The target was ribonuclease P protein component 1 from an unclassified Candidatus Bathyarchaeota, part of the enzyme that trims precursor tRNA. The site posed a mixed chemical problem. Its strands offered oily side chains (Ile63, Phe64, Leu66, Leu70, Val71) beside polar or charged ones (Asn18, Arg20, Lys33, Asn65). A pair of glycines, Gly67 and Gly68, left backbone exposed, and the chain's first few residues formed a loop at the edge. A binder had to cover grease, satisfy polar groups and fit closely against bare backbone, all at once.

Target sequence: MTPVTAENINRHELIGLNARVSGGNNKSQKKIKGSIVAETRNTLTLSNGKKEKTVSKGEASFIFNLGGTLVEVKGKTLIGRPEDRVKKKSKRDW

The starting binder was an antibody Fv, with a heavy chain (HC) and a light chain (LC), each numbered sequentially from its first residue.

Starting sequence: VH: QVQLQQPGAEVVKPGASVRLSCKASGYTFTMFGINWVKQRPGQGLEWIGNITPYFDLANHNEKFKSKATLTADTSSSTAYMQLSSLTSDDSAVYYCARPAPGERYFAYWGQGTTLTVSS VL: DVQMTQSPASLSVSVGETVTITCRASENVGKFLAWYQQKQGKSPQLLVYAASNLAAGVPSRFSGSGSGTQYSLKINSLQSEDFGSYYCQHVYNSPTTFGSGTKLEIK

Folding the sequences together gives this model.
């Protein structure tokens, strides 16, 4: 299984990654952290082991722990169903 | 400028515990993990584990899980490794190291603490 | 755990020579591989990351190559400051592991 990196995270499975909401318009979300337990087209669900919280991808930024290095990702770049997002080609400019 | 400062030497008796420190400066301490690496005299390098302060998360090489406890104090920008039940096999140089941004490779290293376990 | 087999263990060479150090992983590590230089009495320093990229400030006489399970570090036209120990490391999965090292000595 290819390790998740800063370059592939937008096309990588997110389930099991540790993440924290690092920004967005909803100030109460900034304390949400845990491992990713579910993903839909528009949401990520984070679990701290006791509670689960679901966060809109489009309204937040996330910091992911990639083996001790941290990568910040704007949630809008993660929009898409997991199966489509993982298979999507990386470039569509022009 | 990124710096990781470690004491040069520690001498301890068998069976005791010791807490080694790694004081970070020149960057936002919470935004990077601190890795610990063991090197016995004339031998190679072994990864012990890391502490990621942003997540309050420690991960260990299974070989060291019962030997080492990894913590961090964000108010002093210092990572700690406590080694327990010391034996002569624990005599080594211990390094702390930090990855490059967005990478898993260790770009910054402390100068190492030489631990001597002596009866 | 991925085991890293590094060879040779030591090498006695002269300034100006070209050397190649090899590192074999027990499984495919997908170019998630680094090389470190450790001079006598000093901490390791990153030389190469992602199998072939030179770290900042590393002279072009160093080069890394390889893929899959086989990786090499090449040093062209050795300089006196290049003597010391060299280690490979994979960062493919946990635990990250190092090769046993290659000690490069003046002949």
């Amino acid at each position: 299984m290819t390790p998740v990196t800063a370059e592939n995270i937008n096309r990588h499975e997110l389930i099991g990654l540790n993440a924290r909401v690092s920004g967005g318009n909803n100030k109460s979300q900034k304390k949400i952290k845990g491992s990713i337990v579910a993903e839909t087209r528009n949401t990520l669900t984070l679990s701290n082991g006791k509670k689960e919280k679901t966060v809109s991808k489009g309204e937040a930024s996330f910091i992911f722990n990639l083996g001790g290095t941290l990568v910040e990702v704007k949630g809008k770049t993660l929009i898409g169903r997991p199966e489509d997002r993982v298979k999507k080609k990386s470039k569509r400019d022009w | 400028q990124v710096q990781l400062q470690q004491p040069g030497a520690e001498v301890v008796k068998p069976g005791a515990s010791v807490r080694l420190s790694c004081k970070a400066s020149g960057y936002t301490f919470t935004m990077f993990g601190i890795n610990w690496v063991k090197q016995r005299p004339g031998q190679g390098l072994e990864w012990i584990g890391n502490i990621t302060p942003y997540f309050d998360l420690a991960n260990h090489n299974e070989k060291f899980k019962s030997k080492a406890t990894l913590t961090a104090d964000t108010s002093s920008s210092t990572a700690y490794m406590q080694l327990s039940s010391l034996t002569s096999d624990d005599s080594a140089v211990y390094y702390c190291a930090r990855p490059a941004p967005g990478e898993r490779y260790f770009a910054y290293w402390g100068q190492g603490t030489t631990l001597t376990v002596s009866s | 755990d991925v085991q890293m087999t590094q060879s040779p263990a030591s090498l006695s060479v002269s300034v100006g020579e070209t050397v190649t150090i090899t590192c074999r992983a027990s499984e495919n590590v997908g170019k998630f591989l680094a090389w470190y230089q450790q001079k006598q009495g000093k901490s390791p320093q990153l030389l190469v990351y992602a199998a072939s990229n030179l770290a900042a400030g590393v002279p072009s006489r160093f080069s890394g190559s390889g893929s899959g399970t086989q990786y090499s570090l090449k040093i062209n036209s050795l300089q006196s400051e290049d003597f010391g120990s060299y280690y490979c490391q994979h960062v493919y999965n946990s635990p990250t592991t190092f090769g046993s090292g290659t000690k490069l000595e003046i002949k």

Every structure and every outcome described here was computed, not measured, and whether any of these designs really binds is unknown.

In the starting model, HC Phe55 and Tyr54 in CDR-H2 covered much of the strand surface, CDR-H3 reached Thr69, Val4 and Leu66, and the light chain met the target's first residues. In each round, mutations were made to the parent sequence, the best design so far. A variant that came out ahead became the new parent sequence; otherwise the parent stayed.

## Round 1: HC Phe32, Tyr54, Leu57 and Ala107

Four HC mutations were made together: phenylalanine 32 to alanine, tyrosine 54 to leucine, leucine 57 to lysine and alanine 107 to leucine. Tyr54 had packed against the target's Arg20, Ile63 and Leu70. Phe32 had only grazed Gly68, Leu57 had lightly met Asn18 and Asn65, and Ala107 had no steady contact.

The variant came out behind in the prediction, so the parent sequence stood. Leu54 kept all three of Tyr54's partners and Lys57 gained packing on Asn18, but HC Gly102 lost its backbone hydrogen bond to Thr69. Leucine's lack of an aromatic ring may have weakened the fit at 54, though four simultaneous mutations leave the cause open.

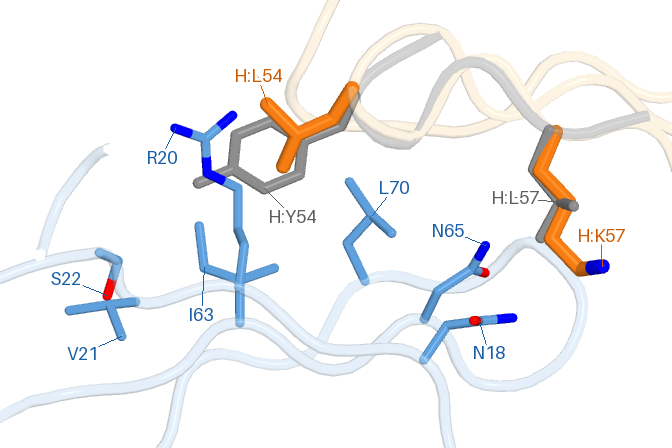
HC tyrosine 54 to leucine and leucine 57 to lysine near target Asn18, Arg20, Ile63, Asn65 and Leu70, with old side chains in gray, new ones in orange and target residues in blue. Here and below, any dashes link polar atoms that lie close in one sampled model; the discussion ignores those that don't recur across predictions.

## Round 2: HC Arg104

HC arginine 104 to tyrosine was tested alone. In CDR-H3, the arginine side chain had hydrogen-bonded to the target's backbone at Val4 and Leu66.

Predicted affinity fell, and the arginine was kept. Tyr104 held the bond to Val4 and packed on Leu66 and Gly67, but lost the bond to the Leu66 backbone. A likely reason is that tyrosine's single hydroxyl offers fewer hydrogen-bonding options than arginine's larger polar group.

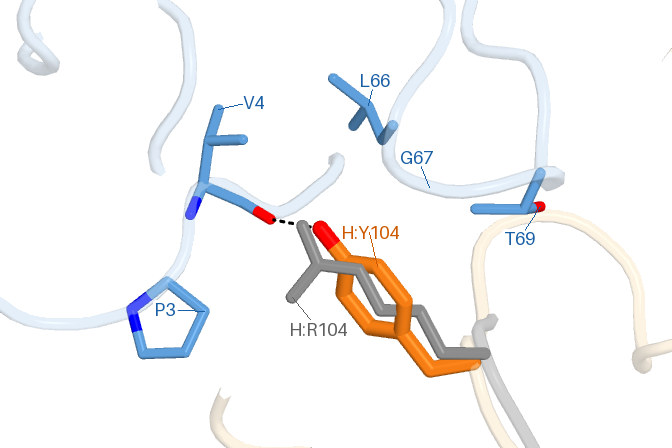
HC arginine 104 to tyrosine, with target Val4, Leu66 and Gly67 nearby.

## Round 3: HC Leu57

HC leucine 57 to aspartate swapped an oily side chain for a negatively charged one. Leu57 sat at the edge of CDR-H2, only lightly touching Asn18 and Asn65.

The prediction hardly moved, and the parent sequence was retained. Asp57 met the same two asparagines just as lightly. With so little contact before or after, the change in chemistry probably had little to act on.

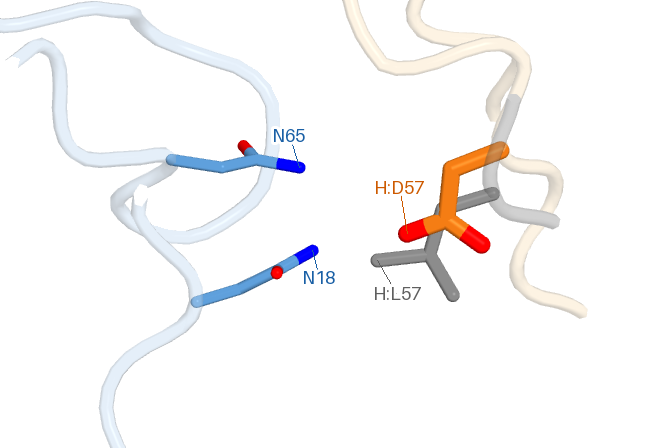
HC leucine 57 to aspartate beside target Asn18 and Asn65.

## Round 4: HC Gly33

HC glycine 33 to arginine put a long, charged side chain into CDR-H1 where there had been none. Gly33 had paired backbone to backbone with the target's Gly68.

Predicted affinity dropped sharply, and glycine 33 stayed. The model no longer placed the complex with confidence, so no new contacts can be described. The added bulk probably could not fit where two glycines had met so closely.

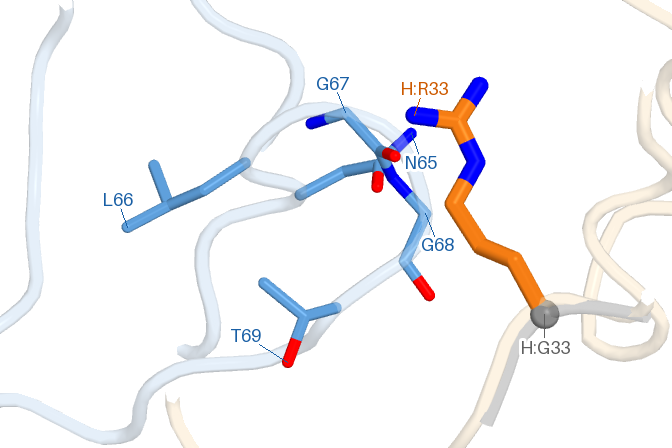
HC glycine 33 to arginine, laid onto the earlier design's pose, near target Gly67 and Gly68.

## Round 5: HC Arg104 and LC Phe32

HC arginine 104 to lysine was paired with LC phenylalanine 32 to tyrosine. Arg104 had bonded to the backbone of Val4 and Leu66; LC Phe32, in CDR-L1, had packed on Pro3 and Thr5.

This pair came out behind in the prediction, and neither mutation was carried forward. Lys104 kept only the bond to Val4, while LC Tyr32 still covered Pro3 and Thr5. HC Asn50 gained a bond to the Gly67 backbone, but HC Gly102 lost its own to Thr69. Lysine shares arginine's charge but has a smaller polar group, which may explain the lost Leu66 bond; the pairing prevents a firm verdict.

## Round 6: HC Met31 and Pro99

HC methionine 31 to lysine was combined with HC proline 99 to leucine. Met31, in CDR-H1, had rested on the oily Leu70. Pro99, at the start of CDR-H3, had made slight contact with Gly68 and Thr69.

The predicted loss was large, and both original residues remained. No reliable arrangement of the complex emerged. Lysine's charge was probably a poor match for Leu70, but leucine 99 could have contributed too.

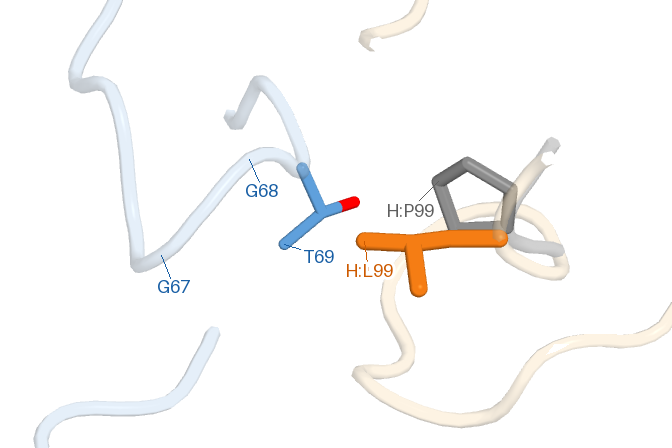
HC proline 99 to leucine near target Gly67, Gly68 and Thr69.

## Round 7: HC Phe55 and LC Phe32

HC phenylalanine 55 to arginine was joined by LC phenylalanine 32 to tryptophan. Phe55 had the broadest contact in the binder, packing on Asn18, Ala19, Arg20, Ile63, Phe64, Asn65 and Leu70. LC Phe32 had packed on Pro3 and Thr5.

The variant fell far behind in the prediction, leaving the parent sequence unchanged. Its interface could not be modelled confidently. Arginine lacks the oily aromatic ring that had covered this patch, a plausible cause, although the LC mutation was not tested separately.

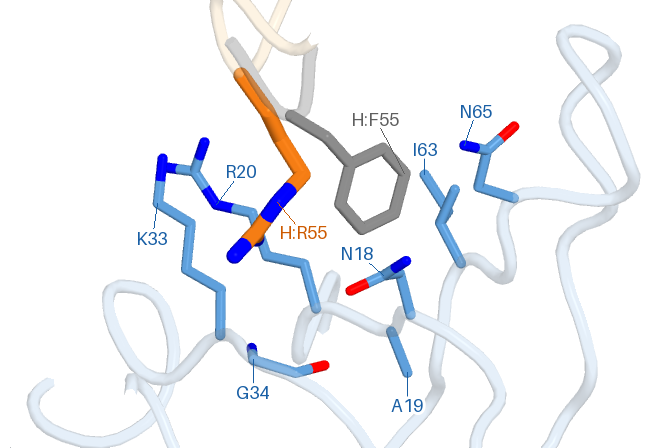
HC phenylalanine 55 to arginine, laid onto the earlier design's pose, near target Asn18, Arg20, Ile63 and Asn65.

## Round 8: HC Leu57 and LC Phe32

HC leucine 57 to tyrosine came with LC phenylalanine 32 to methionine. Leu57 had made light contact with Asn18 and Asn65, and LC Phe32 had packed on Pro3 and Thr5.

Predicted affinity fell again, and both mutations were dropped. The model was too uncertain to show what either new side chain did, so the contacts do not explain the result.

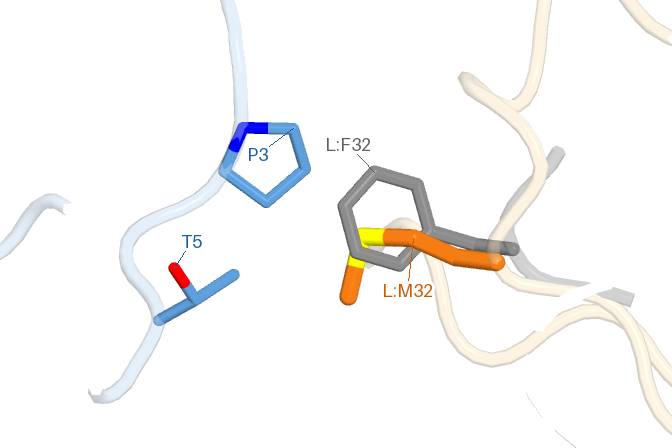
LC phenylalanine 32 to methionine beside target Pro3 and Thr5.

## Round 9: HC Gly33 and Thr52, LC Phe32 and Tyr92

Four mutations were combined: HC glycine 33 to tryptophan, HC threonine 52 to serine, LC phenylalanine 32 to arginine and LC tyrosine 92 to arginine. Gly33 had its backbone pairing with Gly68; Thr52 had brushed Asn65, Gly68 and Leu70. LC Phe32 had packed on Pro3 and Thr5, while LC Tyr92, in CDR-L3, had packed on Pro3 and bonded to the Met1 backbone through its side chain.

The set came out far behind in the prediction, and none of it was retained. No trustworthy placement was available to reveal new contacts. Tryptophan's bulk at 33 was one likely problem, but the other three mutations cannot be cleared.

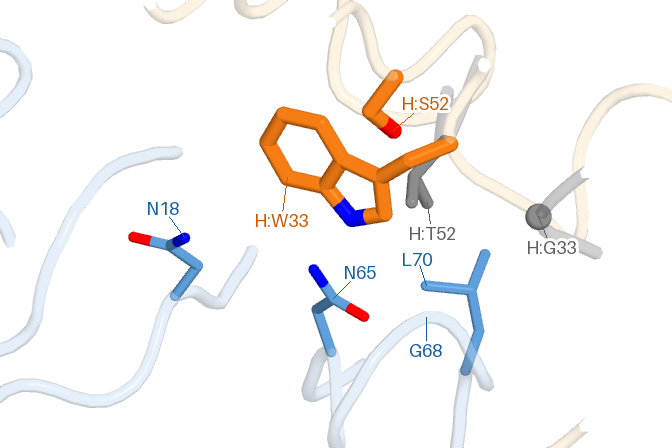
HC glycine 33 to tryptophan and threonine 52 to serine, near target Asn65, Gly68 and Leu70.

## Round 10: HC Met31, Gly102 and Arg104, LC Leu33

This round joined HC methionine 31 to arginine, HC glycine 102 to aspartate, HC arginine 104 to proline and LC leucine 33 to valine. Met31 had packed on Leu70, Gly102 had made a backbone bond to Thr69, and Arg104 had bonded to the backbone of Val4 and Leu66. LC Leu33 had no steady contact with the target.

The prediction worsened greatly, so the parent sequence continued as before. The modelled complex was not dependable enough to assign contacts. Proline 104 could not replace arginine's side-chain hydrogen bonds, one probable cost among several possible ones.

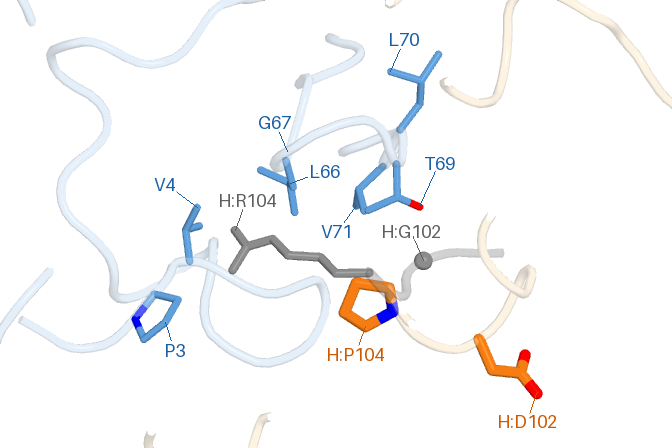
HC glycine 102 to aspartate and arginine 104 to proline, laid onto the earlier design's pose, near target Val4, Leu66 and Thr69.

## Round 11: HC Gly102

HC glycine 102 to tyrosine was tested alone. At this point in CDR-H3, glycine had offered the target only a backbone hydrogen bond to Thr69.

The variant came out ahead in the prediction and became the new parent sequence. Tyr102 kept the backbone bond and packed on Ala6 and Val71, while Arg104 gained packing on Leu66. The likeliest reason is that an aromatic ring now covered oily surface that glycine had left bare.

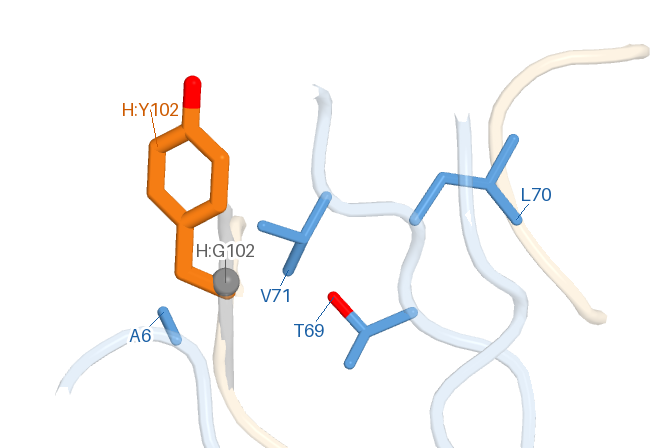
HC glycine 102 to tyrosine, with target Ala6, Thr69 and Val71.

## Round 12: HC Phe32, Leu57 and Tyr105, LC Tyr92

On the parent carrying Tyr102, four mutations were made: HC phenylalanine 32 to alanine, HC leucine 57 to aspartate, HC tyrosine 105 to histidine and LC tyrosine 92 to phenylalanine. Phe32 had grazed Gly68, Leu57 now packed on Asn18, and Tyr105 had no steady contact. LC Tyr92 had packed on Met1 and Pro3 and bonded to the Met1 backbone.

Predicted affinity rose, and all four mutations were carried forward. Asp57 now hydrogen-bonded to Asn18, a sensible match between polar groups. LC Phe92 kept Pro3 but lost the bond to Met1, and Arg104 lost its contacts with Leu66. Elsewhere, Thr52 packed on Asn65, Pro99 packed on Thr69, and Phe55 gained a backbone bond to Lys33. The gain belongs to the set; no single mutation can claim it.

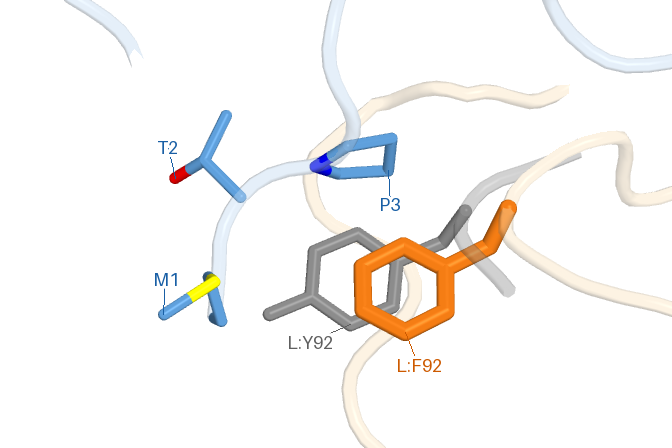
LC tyrosine 92 to phenylalanine near target Met1 and Pro3.

## Round 13: HC Tyr54 and LC Phe92

HC tyrosine 54 to glutamine was paired with LC phenylalanine 92 to methionine. Tyr54 had packed on Arg20, Ile63 and Leu70, with a backbone bond to Arg20. LC Phe92 had packed on Pro3.

The pair landed far behind in the prediction, so Tyr54 and LC Phe92 stayed. Gln54 kept its backbone bond but lost Ile63, while LC Met92 still packed on Pro3. Met31, Phe55 and Pro99 also lost packing on Leu70, Phe64 and Thr69 respectively, despite a new bond from Asn50 to the Gly67 backbone. Polar glutamine was probably a poorer cover for oily surface than tyrosine's ring, though the LC mutation may have added to the loss.

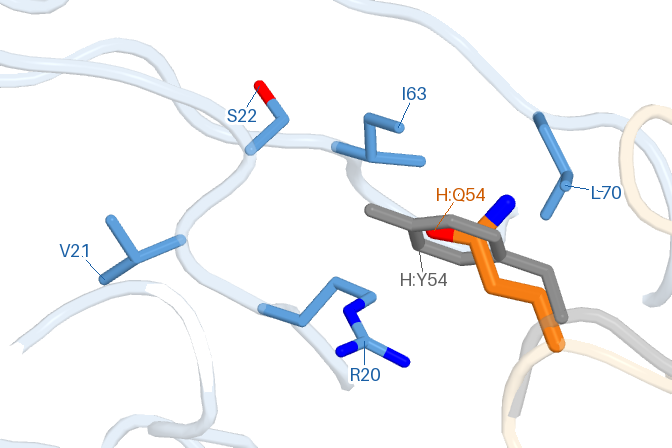
HC tyrosine 54 to glutamine near target Arg20, Ile63 and Leu70.

## Round 14: HC Thr30, Thr52, Tyr102 and Glu103

Four HC mutations were combined: threonine 30 to lysine, threonine 52 to proline, tyrosine 102 to glycine and glutamate 103 to glycine. Thr30 had skimmed Leu70 and Thr52 had packed on Asn65. Tyr102 had packed on Ala6, Leu70 and Val71, and both it and Glu103 had made backbone bonds to Thr69.

Predicted affinity fell steeply, and the parent sequence held. The new interface could not be read with confidence. Glycine 102 removed the ring that had covered oily surface, which probably hurt, but the four effects cannot be separated.

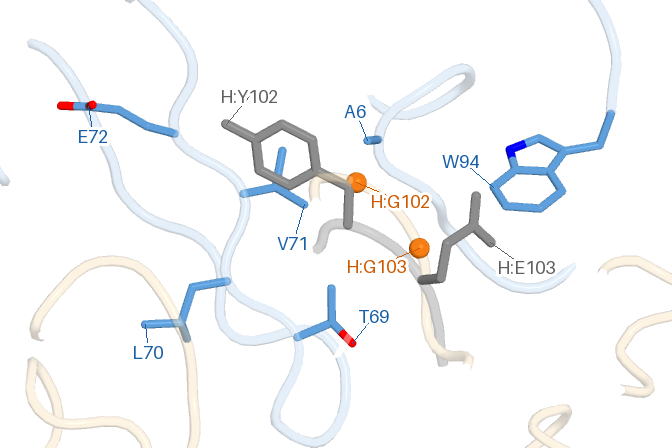
HC tyrosine 102 to glycine and glutamate 103 to glycine, near target Ala6, Thr69 and Val71.

## Round 15: HC Ala58 and LC Val91

HC alanine 58 to valine was combined with LC valine 91 to phenylalanine. Neither original residue, one in CDR-H2 and the other in CDR-L3, had steady contact with the target.

The pair came out ahead in the prediction, and both mutations entered the parent sequence. Val58 still had no steady contact, and LC Phe91 only skimmed Pro3. Changes appeared elsewhere: Asn50 bonded to the Gly67 backbone, Asp57 added a bond to Asn65, and Arg104 packed on Leu66, while Phe55 lost its backbone bond to Lys33. The mutated residues' own contacts do not explain the improvement.

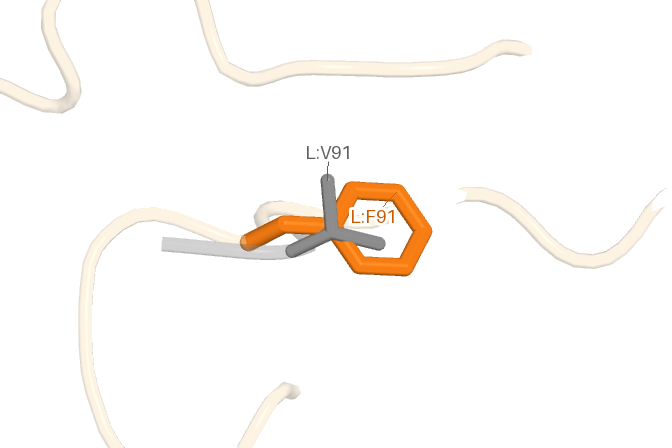
LC valine 91 to phenylalanine, with no target residue close enough to be drawn.

## Round 16: HC Pro99

HC proline 99 to glycine was tested alone. Pro99 had packed on Thr69.

The variant came out behind in the prediction, and proline was kept. Gly99 had no steady contact, and Tyr102 lost its backbone bond to Thr69. The simplest explanation is that glycine had no side chain with which to replace proline's packing.

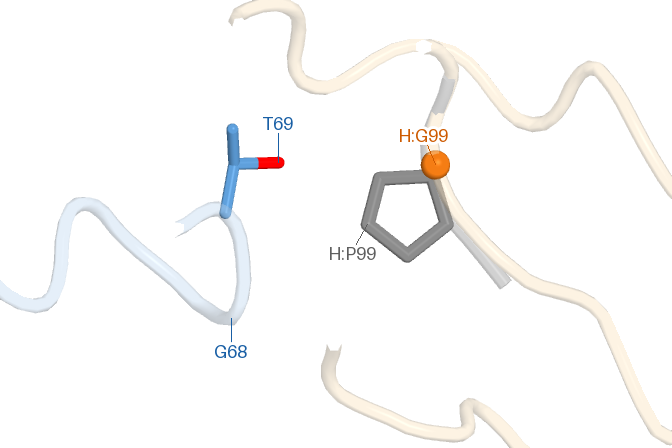
HC proline 99 to glycine near target Gly68 and Thr69.

## Round 17: HC Met31 and Pro99

HC methionine 31 to arginine was joined with HC proline 99 to leucine. Met31 had packed on Leu70, and Pro99 on Thr69.

A large predicted loss followed, and neither mutation was adopted. The model gave no clear view of the altered contacts. Placing arginine's charge against oily Leu70 was probably unfavorable, but leucine 99 may share the blame.

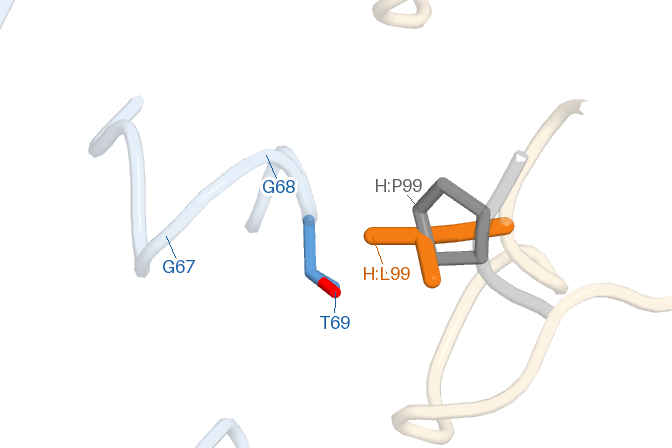
HC proline 99 to leucine near target Gly67, Gly68 and Thr69.

## Round 18: HC Ala32, Phe55 and Tyr102, LC Phe92

The mutations were HC alanine 32 to leucine, HC phenylalanine 55 to leucine, HC tyrosine 102 to phenylalanine and LC phenylalanine 92 to serine. Ala32 had grazed Gly68, and Phe55 had retained its broad strand contact. Tyr102 had packed on Val71 with a backbone bond to Thr69, and LC Phe92 had packed on Met1 and Pro3.

The combination came out far behind in the prediction, and the parent sequence was left intact. No firm placement showed how the new residues sat. Leucine 55 and serine 92 both gave up aromatic rings, a likely weakness, but the individual contributions remain unknown.

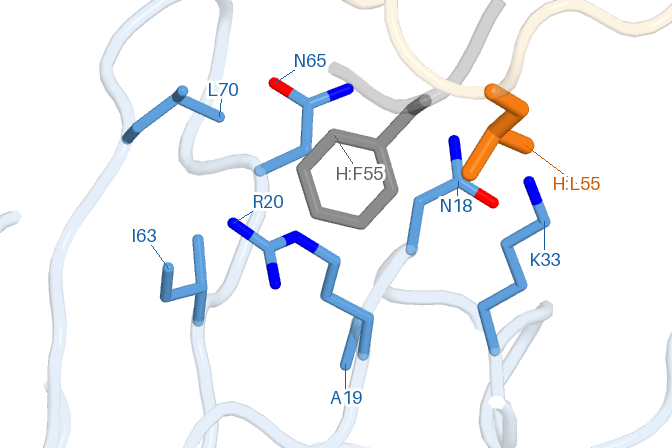
HC phenylalanine 55 to leucine near target Asn18, Arg20, Ile63, Phe64's neighbor Asn65, and Leu70.

## The final design

The best design overall was the parent sequence established in round 15, predicted to be far better than the start. It carried HC Ala32, Asp57, Val58, Tyr102 and His105, with LC Phe91 and Phe92.

Final sequence: VH: QVQLQQPGAEVVKPGASVRLSCKASGYTFTMAGINWVKQRPGQGLEWIGNITPYFDDVNHNEKFKSKATLTADTSSSTAYMQLSSLTSDDSAVYYCARPAPYERHFAYWGQGTTLTVSS VL: DVQMTQSPASLSVSVGETVTITCRASENVGKFLAWYQQKQGKSPQLLVYAASNLAAGVPSRFSGSGSGTQYSLKINSLQSEDFGSYYCQHFFNSPTTFGSGTKLEIK

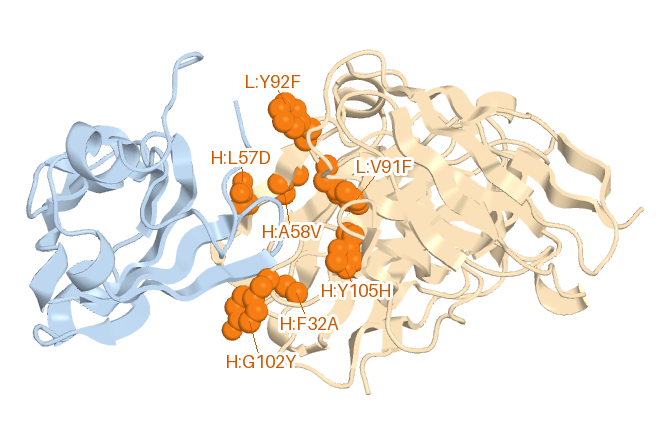
The whole final complex, with the target in pale blue, the binder in pale orange and the side chains that differ from the start as orange spheres.

## What this target wants from a binder

The predictions favored aromatic cover over the strands. HC Phe55 spanned the widest patch and Tyr54 sat on Arg20, Ile63 and Leu70; every replacement tried at either position fell behind, though always alongside other mutations. HC Tyr102 had the clearest support: changed alone from glycine, it brought a predicted gain.

Close backbone contact needed room. HC Gly33 should stay small, since arginine alone was strongly disfavored. Pro99 was favored over glycine in a direct test, while leucine there was tried only beside a charged residue at 31. That position, facing Leu70, suited methionine; lysine and arginine both appeared in heavily losing pairs.

Polar side chains worked best where they had polar partners. HC Arg104 reached the target's backbone, and tyrosine alone was worse there. Asp57 made no difference by itself at first, but in the final model it bonded to Asn18 and Asn65.

At the target's first residues, LC Phe32 and Phe92 offered oily, aromatic contact. Replacements for Phe32 all sat in losing combinations, so that preference is suggestive, not proven. The predictions therefore favor keeping these rings, leaving Gly33 bare, and avoiding charge against Leu70. The gain from Val58 and LC Phe91 remains a useful reminder that contacts alone do not explain everything.